# Designing a minibinder for SLC9A3R2

The target is SLC9A3R2 from Caligidae: MVKIEGKPRLCKIVIWPDFDGYGFNLHAEKSRPGQYVGKVDEGSPAEAAGLREGDRIIEVNGYNISTENHKQVVSRIKSILNETSLLVVDSETERIYKESGLVISNEDAIEISAQRDEIEIEDEDRKSLESNTSSLDKVFFTS

The starting binder is: MEIIVRFSDELSFDEQMRIVARELIRELGLDSYLEEFRRRRRERGEEVTEDDELEEIFDEFGQNYYIGGRGESRFEVPELQ

Co-folded model of the target and the binder:
């Protein structure tokens, strides 16, 4: 069986009107460099965008996060309303790039969008999404 | 164990994180942890601001941050026995 070399993935995640949030944990440890994807909820926007548990996050919204702490990375993920874009790499792909002297970059990445199944119907679905996003802005819970 | 913190979605990110840290302190009983953190810093001649304390709490106890919708933060914290 031939092993196919992986590539970095650019995972473009959008909020769905019928799902609360992106559906993944951001994981970091003080003793270990990097920000990682933790659990990914089944049926979530994150899963649909190709995020996998254990992925290392290289960029958020086009910004390299190698010098940022956990709080700063959370801030970047939340900085754009209703969407975030993560450049990620799994551990095997990271190892191969490092051993080959290659730089992990967006230029090499396979782009994956968290799009729902769609038939090309040119207008109606976009209107529906905008309406649902507006409704979600009104939810408030006690803190 | 999972800790869920809810807040107004009109709060800035910094305001949200202050609420999160205070709830972690309360739910996990971290007053003694913070007293020790302050003591160690002062023994080294370092100043301790409220922001320093909140950042320490987030870094130590907020390691698994669920990226949820607006007005909510969730954390997975190991159970202590």
């Amino acid at each position: 069986m031939v092993k196919i070399e992986g590539k970095p993935r650019l995972c473009k995640i959008v909020i769905w009107p019928d799902f609360d949030g992106y559906g993944f944990n951001l994981h970091a440890e003080k003793s270990r460099p990097g920000q990682y994807v933790g659990k990914v909820d089944e049926g979530s926007p994150a899963e649909a965008a190709g995020l996998r548990e254990g992925d290392r996050i290289i960029e958020v919204n086009g910004y390299n996060i190698s010098t940022e702490n956990h709080k700063q990375v959370v801030s970047r993920i939340k900085s754009i309303l209703n969407e975030t874009s993560l450049l990620v790499v799994d551990s095997e792909t990271e190892r191969i790039y490092k051993e080959s002297g290659l730089v992990i970059s967006n230029e090499d990445a396979i782009e994956i969008s968290a799009q729902r199944d769609e038939i090309e119907i040119e207008d109606e679905d976009r209107k529906s999404l905008e309406s649902n996003t507006s409704s979600l802005d009104k939810v408030f819970f006690t803190s | 164990m999972e800790i869920i913190v809810r807040f107004s979605d009109e709060l800035s990110f910094d305001e949200q994180m202050r609420i999160v840290a205070r709830e972690l302190i309360r739910e996990l009983g971290l007053d003694s942890y913070l007293e020790e953190f302050r003591r160690r810093r002062r023994e080294r001649g370092e100043e301790v601001t409220e922001d320093d304390e909140l950042e320490e709490i987030f870094d130590e106890f907020g390691q698994n941050y669920y990226i949820g919708g607006r007005g909510e933060s969730r954390f997975e914290v190991p159970e202590l026995q």

All structures and binding outcomes described here come from computational prediction, and none has been measured.

Variant 1. Consider Asp9 to Glu with Arg70 to Asn, two binder loop edits that together are predicted to leave binding about where it was. Position 9 has no stable contact with either acid. Arg70 rests against target Leu81, which the shorter Asn only grazes, so that contact appears dispensable here. The starting design remains the incumbent.

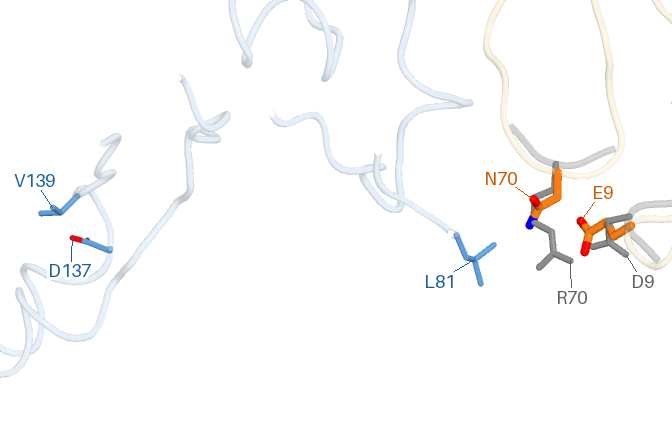
Arg70 to Asn and Asp9 to Glu, with old side chains in gray, new ones in orange, and target Leu81, Asp137 and Val139 in blue. The close-ups each come from a single predicted structure, whose polar contacts are dashed; some don't hold up in repeat predictions, and the text doesn't count them.

Variant 2. For Phe13 to Lys in the first helix with Glu56 to Asp in the third, the predicted effect on binding is unfavorable. Phe13 lies against target Lys71, Val74 and Ser75, and Glu56 forms a salt bridge with target Lys30. The variant cannot be placed reliably. Putting a positive charge beside Lys71 and shortening the acid could each do harm. Neither edit is kept.

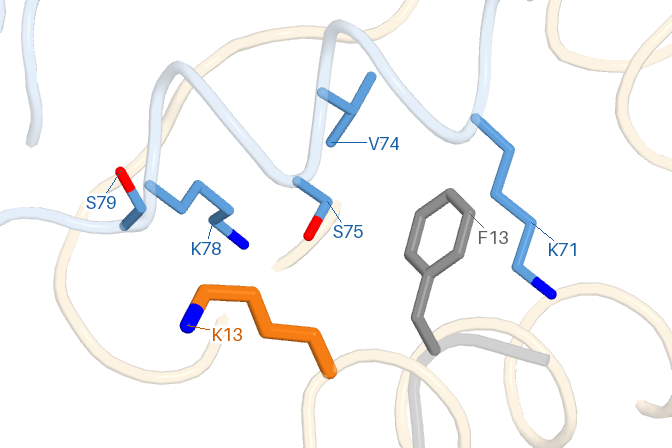
Phe13 to Lys, with target Lys71, Val74 and Ser75.

Variant 3. Here is the call for Gln63 to Ser in a loop with Ile67 to Phe in the second strand: predicted binding is up. Ser63 preserves the backbone hydrogen bond to target Ala28. Phe67 keeps the backbone bonds to target Tyr22, Gly23 and Phe24 and the packing against Tyr22, Phe24, Leu26 and Ile77, while also reaching Val74 and Lys78. The ring probably fills this hydrophobic pocket better, although the binder loses contacts with target Asp20 and Leu81. Both edits enter the incumbent.

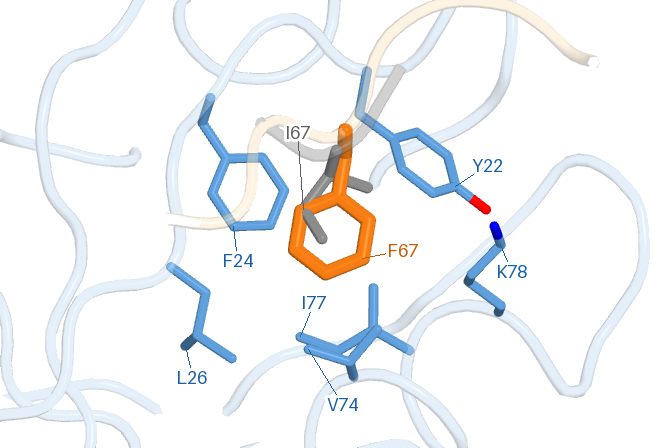
Ile67 to Phe, with target Tyr22, Phe24, Leu26, Val74, Ile77 and Lys78.

Variant 4. For the variant with Phe67 to Val and, in the third strand, Glu76 to Tyr, the predicted affinity declines. No dependable binding arrangement emerges. Val is likely too small for the pocket that Phe occupies, and Tyr cannot reproduce the salt bridge from Glu76 to target Lys39. Either loss could matter, and the incumbent stands.

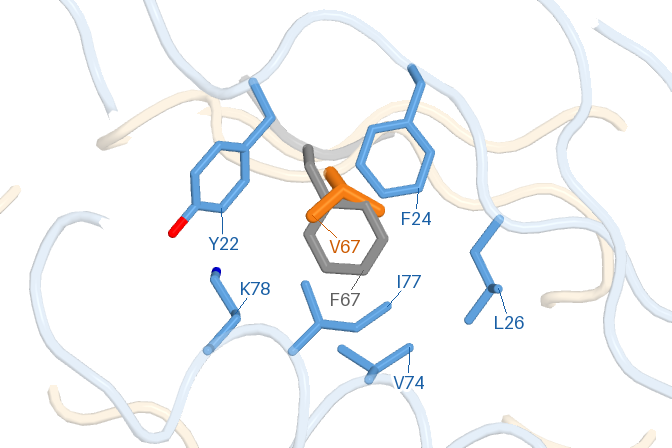
Phe67 to Val, with target Tyr22, Phe24, Leu26 and Ile77.

Variant 5. All told, Ser32 to Glu in the second helix with Asp59 to Leu in the third is predicted to bind the target more strongly. Position 32 has no lasting contact before or after. Asp59 only brushes target Asn69 and Lys71, whereas Leu59 packs against target Lys30, plausibly along the hydrocarbon part of its side chain. The binder shifts, giving up some packing on target Lys71 and Ser75 but gaining salt bridges from its Glu2 to target Lys39 and its Asp9 to target Lys78. Both edits are carried forward.

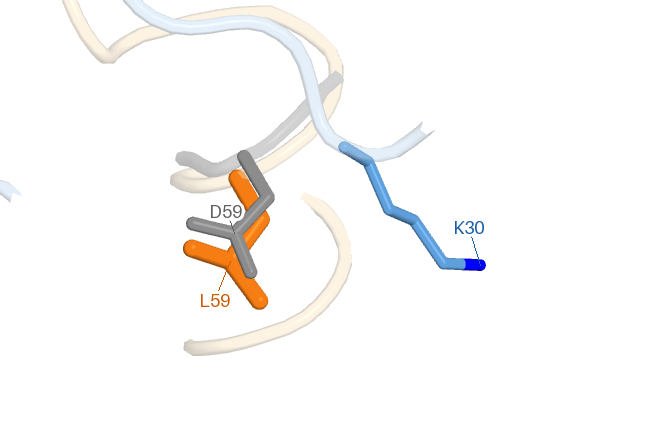
Asp59 to Leu beside target Lys30, with the old binder overlaid on the new pose.

Variant 6. The paired loop substitutions Glu10 to Arg and Gly69 to Lys enhance modelled affinity for the target. Neither residue at position 10 holds a contact. Gly69 skims target Asp20 and Gly21, while Lys69 lies against Asp20, where a positive charge should be welcome. Binder Tyr65 also gains packing on target His70. The pair joins the incumbent.

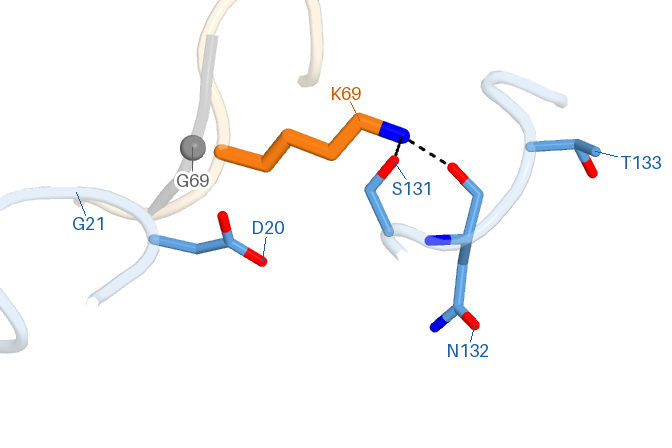
Gly69 to Lys, with target Asp20 and Gly21.

Variant 7. Consider Ser8 to Pro in the first strand with Ser73 to Ala in the third, which together are expected to worsen binding. Position 8 has no regular target partner, and Ala73 loses a glancing contact with target Lys78. The binder moves, and its Phe13 and Gln16 reach Lys78, but the Asp9 salt bridge and the Leu59 backbone bond to target Lys30 disappear. Proline, which lacks an amide hydrogen, may disturb the strand just before Asp9. The incumbent is unchanged.

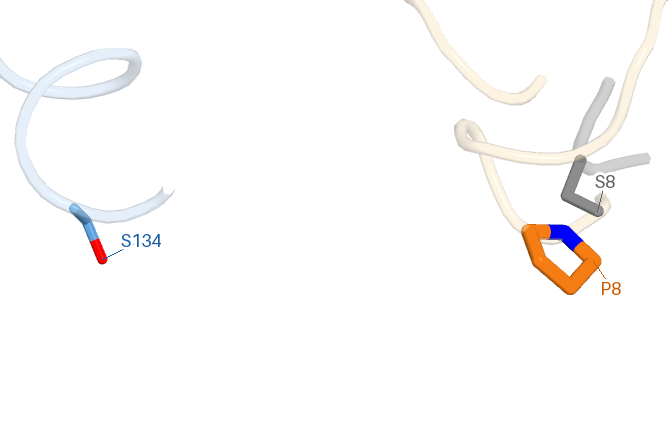
Ser8 to Pro, with target Ser134.

Variant 8. For Ile4 to Asp in the first strand with Gly68 to Ser in a loop, the computed effect on binding is strongly unfavorable. The original residues make only faint contacts, Ile4 with target Lys138 and Val139, and Gly68 with target Asp20 and Gly21. The variant has no trustworthy placement. A charge at position 4 may destabilize the binder's fold, or the turn after Phe67 may need glycine's flexibility. Both edits are dropped.

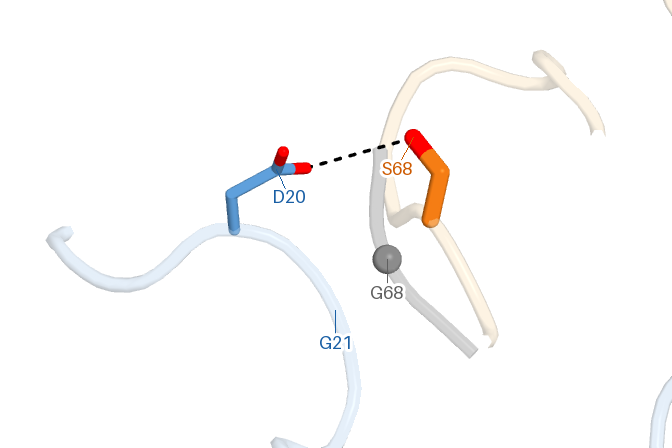
Gly68 to Ser, with target Asp20 and Gly21.

Variant 9. Here is the call for Glu56 to Lys with Glu76 to Leu: predicted binding is sharply down. Two salt bridges go at once. Lys56 sets a like charge near target Lys30, and Leu76 gives up target Lys39 for a light touch on Asn25. In the shifted complex, binder Glu60 pairs with Lys30, but the Asp9 bridge and Leu59 backbone bond are lost. Charge repulsion is a likely contributor, and the incumbent stays.

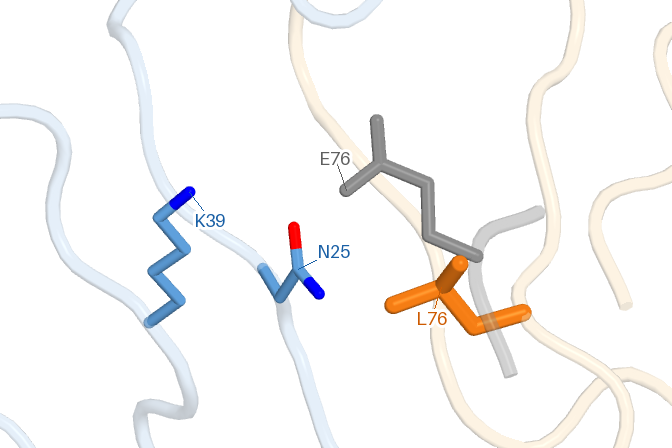
Glu76 to Leu, with target Asn25 and Lys39.

Variant 10. For the variant with Arg26 to Phe in the first helix and Glu60 to Asp in the third, the modelled affinity declines steeply. Position 26 has no steady contact either way. Glu60 hardly meets target Lys30, while Asp60 packs against it and forms a salt bridge. However, the binder shifts and again loses the Asp9 bridge and Leu59 backbone bond. A new salt bridge need not improve the whole interface. Neither edit is retained.

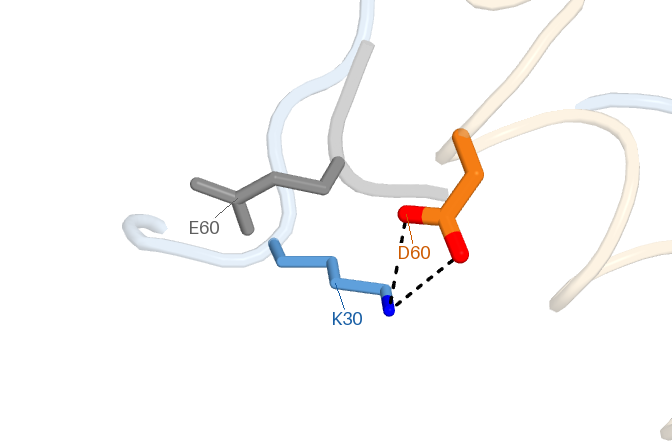
Glu60 to Asp, with target Lys30.

Variant 11. All told, Phe13 to Tyr with Arg26 to Gly is predicted to bind the target more weakly. Tyr13 keeps the packing on target Lys71 and adds a hydrogen bond to His70, but loses Val74. The binder's backbone bonds from Leu59 to target Lys30 and from Asn64 to target Asn25 also vanish. Position 26 still has no stable contact, though glycine could loosen the helix carrying residue 13. The incumbent holds.

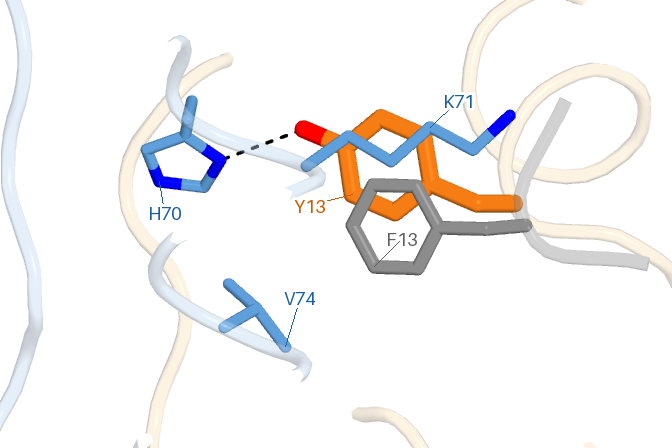
Phe13 to Tyr, with target His70, Lys71 and Val74.

Variant 12. The substitutions Glu76 to Asp and, in a loop, Glu79 to Lys together enhance predicted affinity. The shorter Asp76 surrenders the salt bridge to target Lys39 and only grazes Asn25, and position 79 makes no persistent contact with either residue. Elsewhere, binder Ser63 gains a backbone hydrogen bond to target His27, and binder Asn64 moves its packing from His27 to Asn25. The benefit may therefore be indirect, through better seating of this segment. Both edits pass into the incumbent.

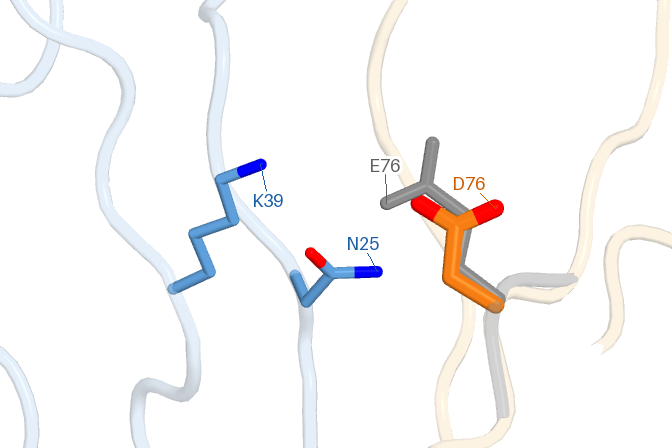
Glu76 to Asp, with target Asn25 and Lys39.

Variant 13. Consider Gly62 to Ala in the third helix with Asp76 to Glu, a pair expected to worsen binding greatly. Gly62 has no stable contact, while Ala62 just reaches target His70. Glu76 finds no steady partner. The binder shifts, and despite some new contacts, its Phe58 leaves target His70 and its Ser63 loses the His27 bond and Ala28 packing. The added methyl may crowd this region. The edits are discarded.

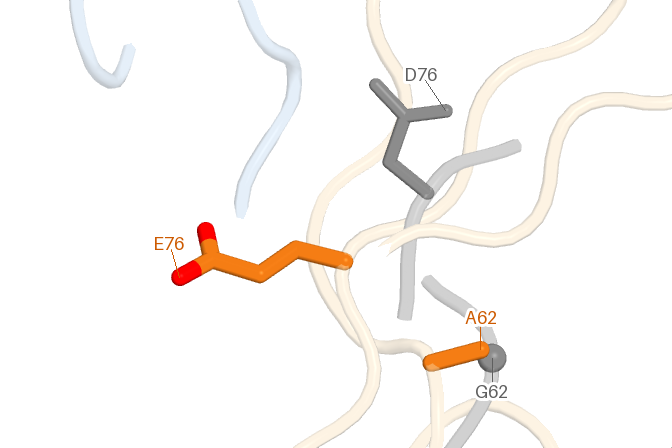
Asp76 to Glu and Gly62 to Ala, with the old binder overlaid on the new pose and no target residue close enough to draw.

Variant 14. For Ala21 to Ser in the first helix with Gly62 to Ala, the predicted effect on binding is unfavorable. Neither position holds a target contact before or after, yet binder Tyr65 loses its backbone bond and packing with target His70. Both Ala62 variants thus disturb contacts with His70, suggesting that glycine suits this spot, although neither tests that edit alone. The incumbent remains.

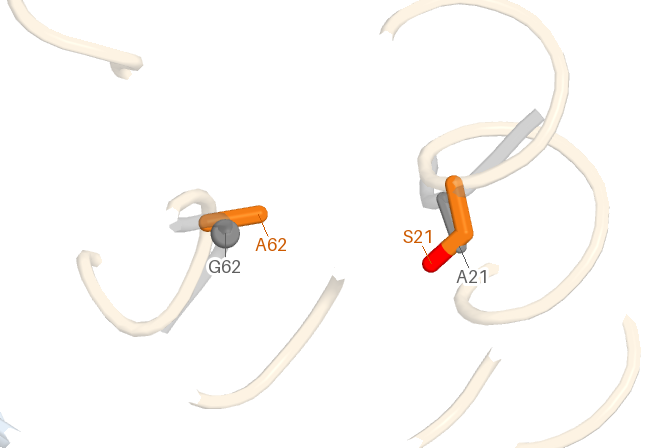
Ala21 to Ser and Gly62 to Ala, with the old binder overlaid on the new pose and no target residue near enough to show.

Variant 15. Here is the call for Gln16 to Glu in the first helix with Arg70 to Asn: computed binding is far down. Gln16 has no steady contact, Arg70 now hydrogen bonds to target Asn82, and the variant yields no reliable complex. Asn70 is tolerated in variant 1, so either Arg70 matters more in this setting or the new charge at position 16 is harmful. Neither edit is adopted.

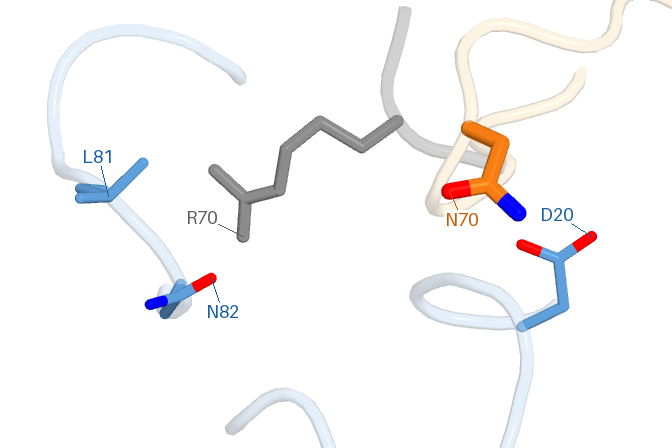
Arg70 to Asn, with target Asp20, Leu81 and Asn82.

Variant 16. For the variant with Lys69 to Gly and Asp76 to Glu, the predicted affinity declines. Gly69 reduces the packing on target Asp20 to a faint touch. Glu76 restores the salt bridge to target Lys39, and binder Asn64 bonds to target His27, but the Ser63 bond to His27 and the Asn64 packing on Asn25 are lost. The recovered bridge apparently cannot compensate, and the incumbent stands.

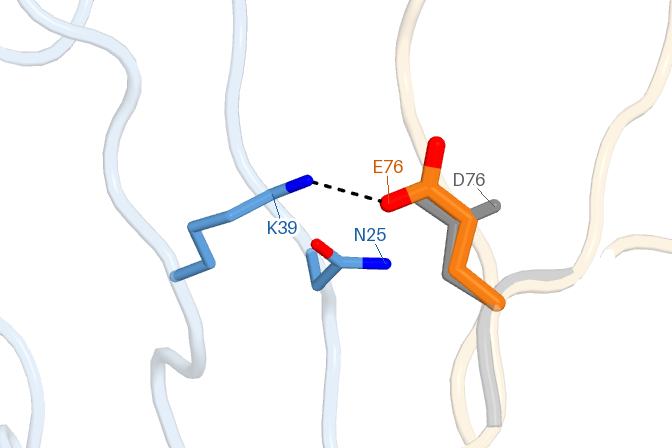
Asp76 to Glu, with target Asn25 and Lys39.

Variant 17. All told, Val20 to Ile in the first helix with Asp76 to Glu is expected to bind the target more weakly. Position 20 has no lasting contact with either side chain, and Glu76 loses the light touch on target Asn25. Binder Glu56 stops packing on target Lys30, and the Ser63 bond to target His27 disappears, as in every return to Glu76. That pattern suggests Asp76 helps indirectly. Both edits are left out.

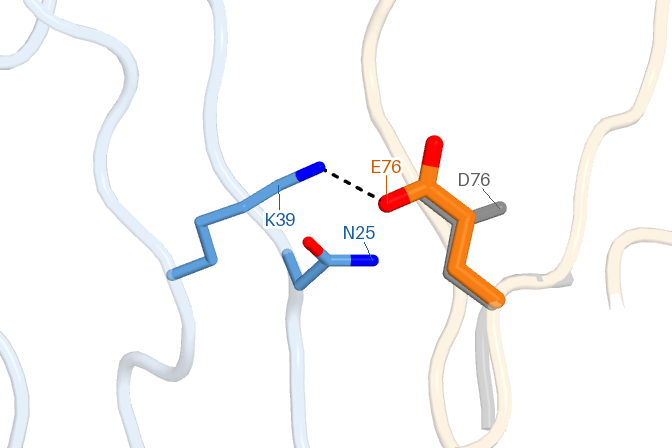
Asp76 to Glu, with target Asn25 and Lys39 and the old binder overlaid on the new pose.

The best design overall is variant 12, with a confidently modelled interface and far better predicted binding than the start. It carries Glu10 to Arg, Ser32 to Glu, Asp59 to Leu, Gln63 to Ser, Ile67 to Phe, Gly69 to Lys, Glu76 to Asp and Glu79 to Lys.

Its sequence is: MEIIVRFSDRLSFDEQMRIVARELIRELGLDEYLEEFRRRRRERGEEVTEDDELEEIFLEFGSNYYFGKRGESRFDVPKLQ

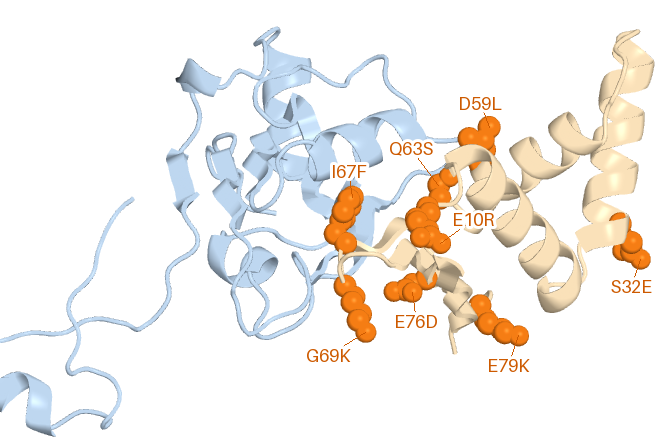
The final complex, with the target in pale blue, the binder in pale orange, and side chains that differ from the start as orange spheres.

The predictions favor a binder whose residues 63 to 67 pair through their backbone with target residues 22 to 28. Along this stretch they favor a small Ser63 and three aromatics: Tyr65 against target His70, Val74 and Lys78, Tyr66 hydrogen bonded to target Asp41, and Phe67 in the pocket lined by target Tyr22, Phe24, Leu26 and Ile77. Binder Phe13 and Phe58 add nonpolar cover on the target helix.

Around that core, the favored binder offers acids at positions 9, 14 and 56 to target Lys78, Lys71 and Lys30, with Leu59 also against Lys30. Its Lys69 meets target Asp20, and its Arg70 reaches target Asn82. Asp is preferred at 76, even without a salt bridge.

The predictions argue against positive charge at binder positions 13 and 56, a small side chain at 67, proline or charge at the strand positions 8 and 4 respectively, and replacing Gly62 or Gly68. Because every edit is tested with a partner, these preferences for individual positions remain inferences.